Q: How can a helical minibinder cover a site where greasy side chains lie among polar groups and exposed backbone? The target is the archaeal large ribosomal subunit protein uL23.

Target sequence: MKDYDVLINPLTTEKSVRLMESQNKLVFVVSPKSTKLEVKKAVETMFNVKVEKVNTQIQKGRKVALITLGADFSAMDIATKLGIL

Starting binder: PFSPAERREIRREIRVAIRAAEFALRFARRLERRLARGGLSGRRRRRLERLLRRALAAHREQIREAEELVEELERN

Here is the predicted structure of the unmutated complex.
Amino acid sequence: MKDYDVLINPLTTEKSVRLMESQNKLVFVVSPKSTKLEVKKAVETMFNVKVEKVNTQIQKGRKVALITLGADFSAMDIATKLGIL
Amino acid sequence: PFSPAERREIRREIRVAIRAAEFALRFARRLERRLARGGLSGRRRRRLERLLRRALAAHREQIREAEELVEELERN
Repeated sequence: MKDYDVLINPLTTEKSVRLMESQNKLVFVVSPKSTKLEVKKAVETMFNVKVEKVNTQIQKGRKVALITLGADFSAMDIATKLGIL
Repeated sequence: PFSPAERREIRREIRVAIRAAEFALRFARRLERRLARGGLSGRRRRRLERLLRRALAAHREQIREAEELVEELERN
């Protein structure tokens, strides 16, 4: 599964922004067929970062991934590059 | 002139910039489609319009970044 087939769109709620700032997490809607490992690899390959942890959950019928970046990488910097912030 | 290791890192940065630009444009297109569908409160519509402007600006900025990095490789 190609990287942009896995990551569908970012979530841009105020809660998602707080997660970026306080916990170094990005939040994406992801393909329902994707695994946590596929999400991790897609983010790492696409943005040249290390991912520490991926959690997934269902929100409003969509699969959402919460992606914690390694300490050497900034979720806020990635969000700026994507136009989320 | 750049070392081979430096050239590899710059090429990696170019790929990241291009991927970010493509993602930002896809995100902008999703926002445009949602706005066109209607049914939004004025507050939510204005929020999505602001996000759309930021996504388009981010797209352009990442394209410029990639172009500047390509020029750096060509000069050195």

A: It has to bury nonpolar surface while supplying partners for the polar groups it shields from water. Every structure and outcome here is computed, and no binding is measured.

Q: How does the candidate combining p.Arg47Lys, p.Leu51Phe and p.Arg54Phe, in the binder's second helix, compare with the start?

A: It ranks far lower. Originally, binder Arg47 hydrogen-bonds to target Thr12, Leu51 rests against that threonine, and Arg54 meets target Gly83 and Leu85. The candidate has no reliable placement, and no single substitution can be blamed. The start remains the working design.

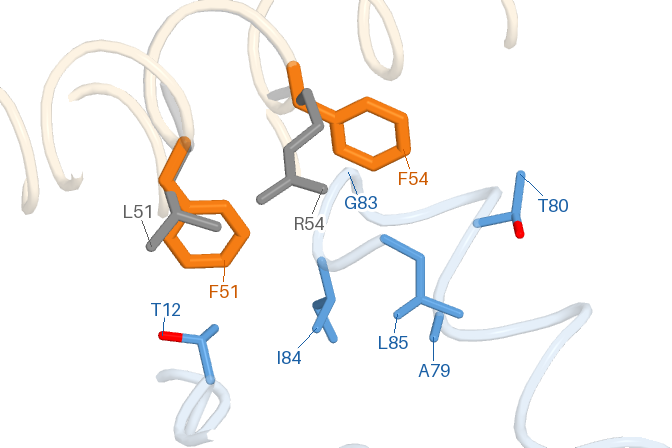
Substitutions p.Arg54Phe and p.Leu51Phe, overlaid on the earlier pose near target Thr12, Gly83 and Leu85, with old side chains gray, new ones orange and target residues blue. Throughout, dashed lines are the polar contacts of just the one model drawn; only those that persist from model to model count as bonds in the text.

Q: What about p.Ala20Tyr, in the first helix?

A: It is predicted to bind more tightly and becomes the working design. Alanine only grazes target Lys81 and Leu82, whereas tyrosine packs against both, plus Phe47 and Ile78, and hydrogen-bonds to the Phe47 backbone. The ring probably fills vacant hydrophobic space, outweighing some contacts lost nearby.

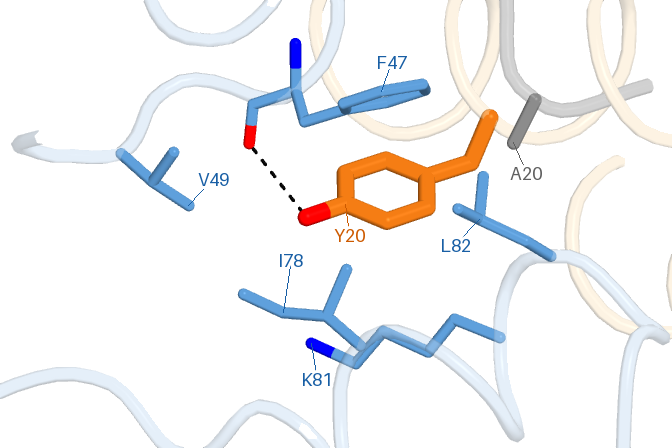
Substitution p.Ala20Tyr with target Phe47, Ile78, Lys81 and Leu82.

Q: And p.Phe27Lys, along the same helix?

A: This candidate is expected to be a much weaker binder. Phenylalanine covers target Pro10, Gly83 and Ile84, and with lysine no dependable pose emerges. A flexible, charged chain seems a poor cover for this nonpolar patch.

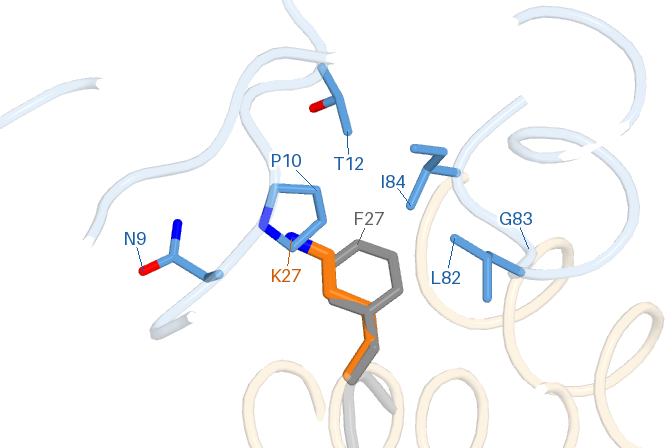
Substitution p.Phe27Lys, overlaid on the earlier pose beside target Pro10, Gly83 and Ile84.

Q: How does p.Arg30Ile fare, a turn further on?

A: It underperforms badly in silico. Arginine hydrogen-bonds to target Asn9 and the Ile8 backbone. Isoleucine's side chain can form neither bond, which may be why the binder's position becomes uncertain.

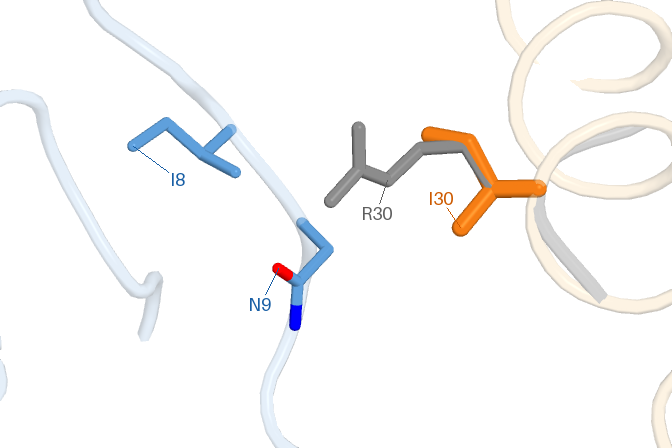
Substitution p.Arg30Ile, overlaid on the earlier pose near target Ile8 and Asn9.

Q: And p.Arg30Ser?

A: It ranks far lower too. Serine makes no lasting contact with the target, and binder Phe27 loses target Ile84. Although polar, serine is presumably too short to stand in for arginine.

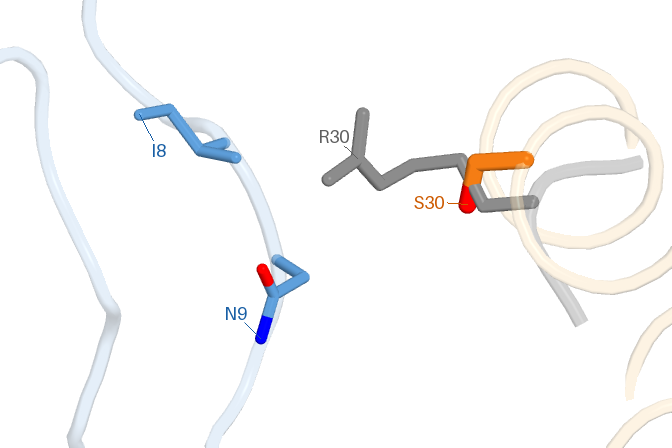
Substitution p.Arg30Ser with target Ile8 and Asn9.

Q: What happens with p.Arg26Leu, p.Phe27Ser and p.Arg54Tyr together?

A: Predicted binding is much weaker. In the working design, these positions meet target Tyr4, the Pro10 patch and Leu85, respectively, but the candidate cannot be placed with confidence. Losing the ring at 27 is a plausible cause, though the other substitutions may contribute.

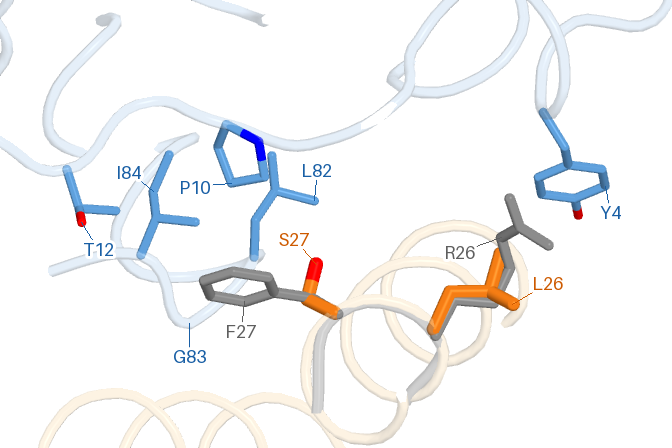
Substitutions p.Phe27Ser and p.Arg26Leu, overlaid on the earlier pose near target Tyr4, Pro10 and Ile84.

Q: What does p.Arg30Tyr do?

A: It ranks far below the working design. Tyrosine trades arginine's bonds to target Ile8 and Asn9 for a bond to the Leu7 backbone and packing against Met46, while binder Arg47 loses a bond to target Thr12. This suggests a shifted pose. Like isoleucine and serine, tyrosine lacks arginine's long, charged hydrogen-bond donor, so Arg30 stays.

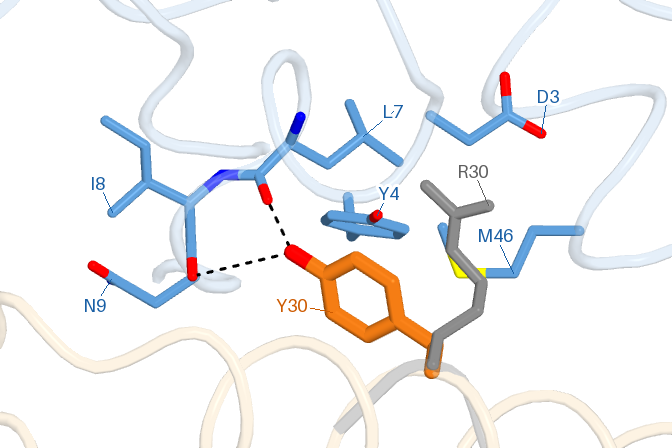
Substitution p.Arg30Tyr, with the old binder overlaid on the new pose near target Leu7, Ile8, Asn9 and Met46.

Q: And p.Val16Thr, earlier in the first helix?

A: It outperforms the working design in silico and replaces it. Both residues lean on target Asn48, so the contacts do not explain the gain. Threonine keeps valine's shape and adds a hydroxyl, which may suit a polar neighbor.

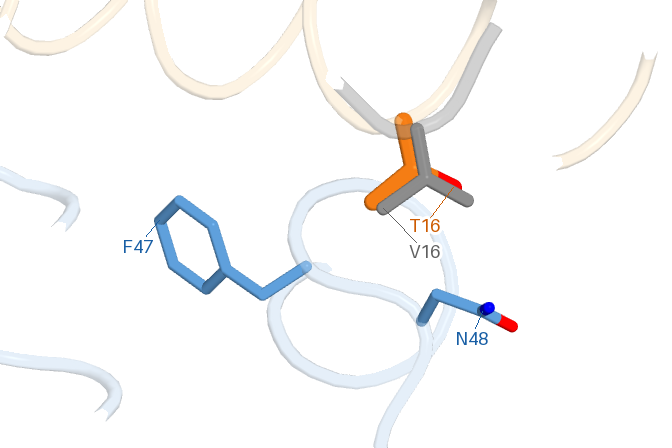
Substitution p.Val16Thr with target Phe47 and Asn48.

Q: What about p.Ala58Ser, in the second helix?

A: A weaker binder is expected. Alanine just skims the target from Thr80 to Gly83. Serine adds hydrogen bonds to the backbone of both those residues, but binder Glu22 loses its bond to target Tyr4. The new bonds may not repay the cost of stripping water from the hydroxyl.

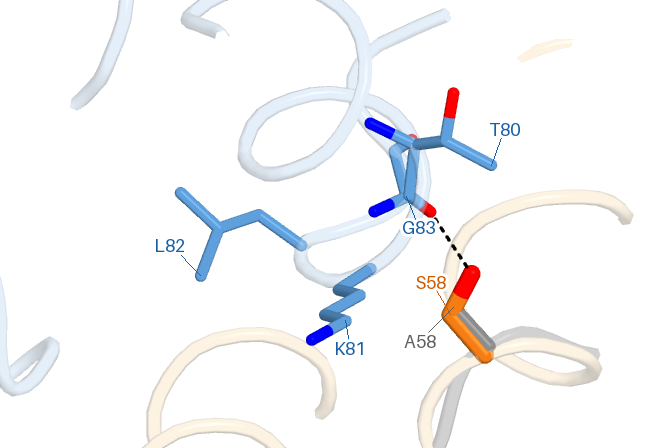
Substitution p.Ala58Ser with target Thr80, Lys81, Leu82 and Gly83.

Q: How do p.Arg19Asn, p.Phe27Tyr and p.Gln62Arg do in combination?

A: The candidate ranks higher, and all three are carried forward. Binder residue 19 still packs against target Met46, but its backbone hydrogen-bond partner switches from Thr45 to Met46. Tyr27 keeps a ring on target Pro10 and Ile84, and Arg62 lies against target Lys81, which glutamine only brushes. The gain comes despite loss of the bond from binder Glu22 to target Tyr4, and cannot be assigned to one substitution.

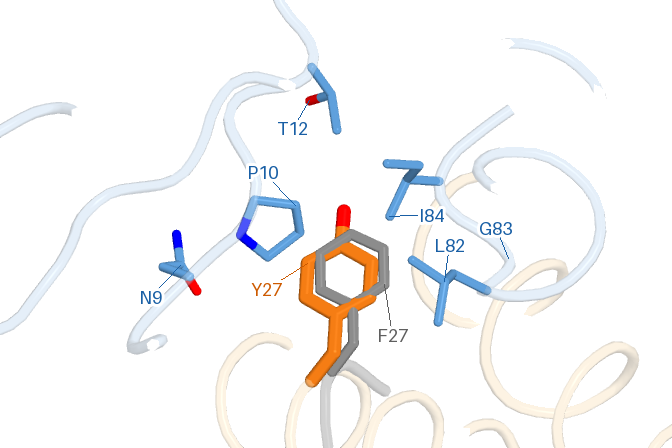
Substitution p.Phe27Tyr with target Pro10, Gly83 and Ile84.

Q: And p.Ala24Met, in the first helix?

A: It is predicted to bind far more weakly. Methionine packs against target Leu82, which alanine hardly reaches. However, binder Tyr20 loses its bond to target Phe47, and binder Phe23 and Tyr27 give up Phe47 and Ile84 while gaining contacts around target Asn9. The long side chain may nudge the neighboring rings out of place.

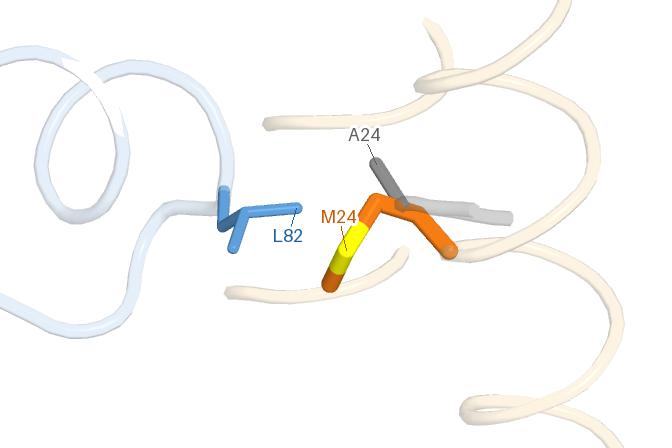
Substitution p.Ala24Met with target Leu82.

Q: What follows from p.Arg26Glu?

A: It ranks lower. Arginine lies against target Tyr4 and hydrogen-bonds to its backbone, while glutamate finds no stable partner. Shorter and negatively charged, it cannot donate a bond to a backbone carbonyl, which probably matters here.

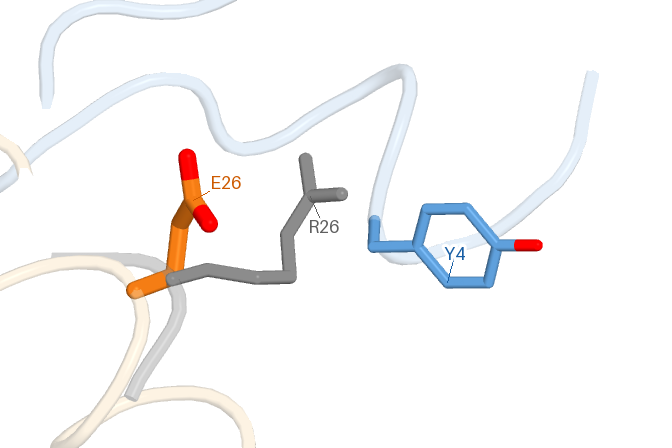
Substitution p.Arg26Glu with target Tyr4.

Q: And p.Arg47Leu, in the second helix?

A: The rank is about the same, and the working design keeps arginine. Leucine gives up the hydrogen bonds to target Thr12 and makes no consistent contact instead. Those bonds apparently add little, perhaps because water can replace them.

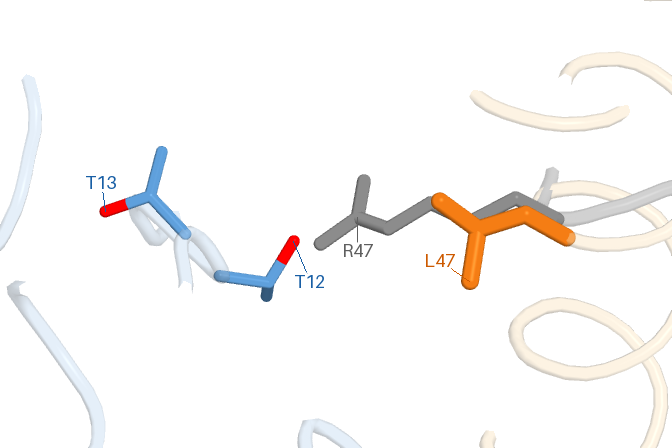
Substitution p.Arg47Leu with target Thr12 and Thr13.

Q: How does p.Ala24Ile compare?

A: It is expected to be a stronger binder and becomes the working design. Isoleucine packs against target Leu82, binder Phe23 gains target Leu7 and Asn9, and binder Arg62 bonds to the target Lys81 backbone. Binder Tyr20 loses its hydrogen bond, as with methionine, but the neighboring rings keep target Phe47 and Ile84. A compact, branched chain seems to fit where a longer one disturbs the packing.

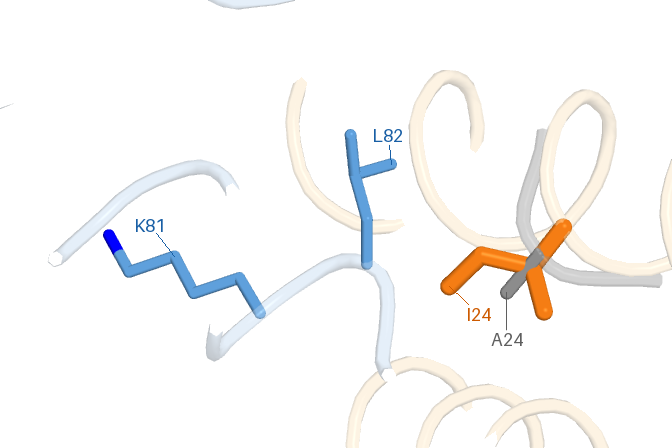
Substitution p.Ala24Ile with target Lys81 and Leu82.

Q: What about p.Asn19Ser?

A: Predicted binding is essentially unchanged, so asparagine stays. Both small polar residues touch target Met46 and hydrogen-bond to its backbone. Binder Tyr20 regains its bond to target Phe47, without evident benefit.

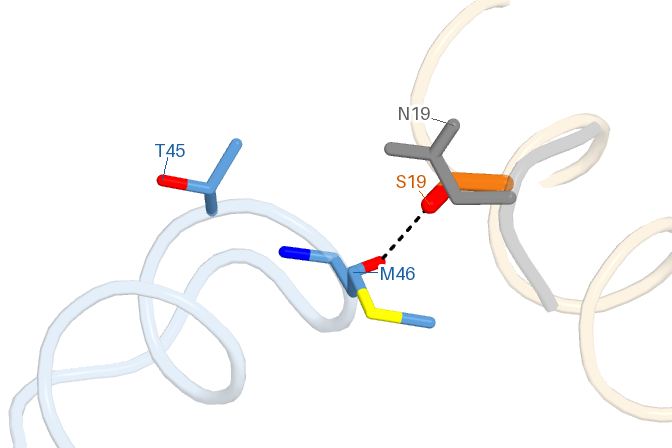
Substitution p.Asn19Ser with target Thr45 and Met46.

Q: And p.Arg62Asn?

A: This one underperforms in silico. Asparagine keeps the hydrogen bond to the target Lys81 backbone but loses the packing against that residue. Arginine's longer chain probably contributes useful contact surface.

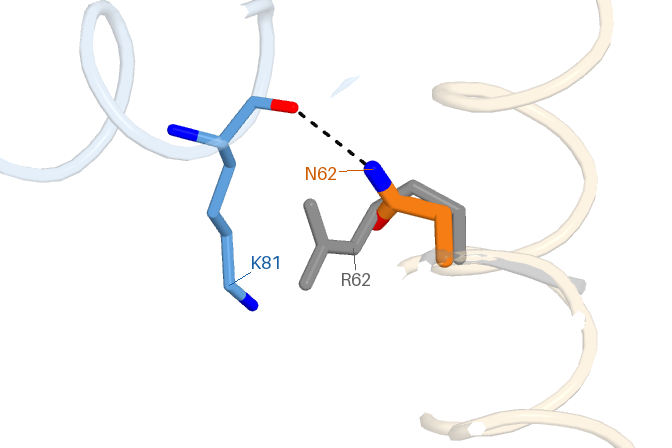
Substitution p.Arg62Asn with target Lys81.

Q: What does p.Tyr20Trp do?

A: It ranks far lower. Tryptophan meets the same target residues as tyrosine, Phe47, Ile78, Lys81 and Leu82, but binder Asn19 loses its bond to the target Met46 backbone. The larger ring may crowd the site, though the contacts only partly explain so large a drop.

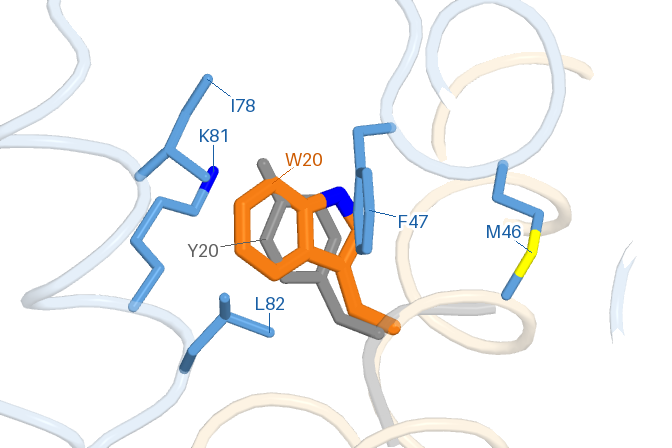
Substitution p.Tyr20Trp with target Met46, Phe47, Ile78, Lys81 and Leu82.

Q: Which design is best overall?

A: The one carrying p.Val16Thr, p.Arg19Asn, p.Ala20Tyr, p.Ala24Ile, p.Phe27Tyr and p.Gln62Arg. It ranks far higher than the start, and its interface is predicted with confidence.

Final binder: PFSPAERREIRREIRTAINYAEFILRYARRLERRLARGGLSGRRRRRLERLLRRALAAHRERIREAEELVEELERN

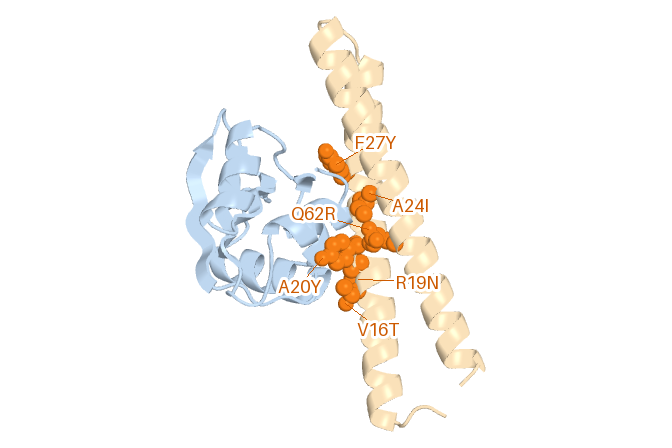
The whole final complex, with the target pale blue, the binder pale orange and side chains that differ from the start as orange spheres.

Q: So what does this target want from a binder?

A: The predictions favor a first helix with closely fitted hydrophobic and aromatic side chains. Binder Tyr20 covers target Phe47, Ile78, Lys81 and Leu82, with Ile24 also on Leu82 and an aromatic ring at 27 over Pro10 and Ile84. Binder Phe23, never varied, spans the middle from target Pro10 and Phe28 to Phe47 and Leu82.

Around this core, they favor arginine at binder positions 30, 26 and 62, reaching target Ile8, Tyr4 and Lys81, respectively. Threonine suits 16, asparagine or serine serves at 19, and 47 tolerates leucine.

They disfavor tryptophan at 20, methionine at 24, glutamate at 26, lysine at 27, serine at 58, asparagine at 62 and every tested replacement of Arg30. Extra bulk or an extra hydrogen bond is no guarantee of tighter predicted binding, and seems to help only when the surrounding packing can accommodate it.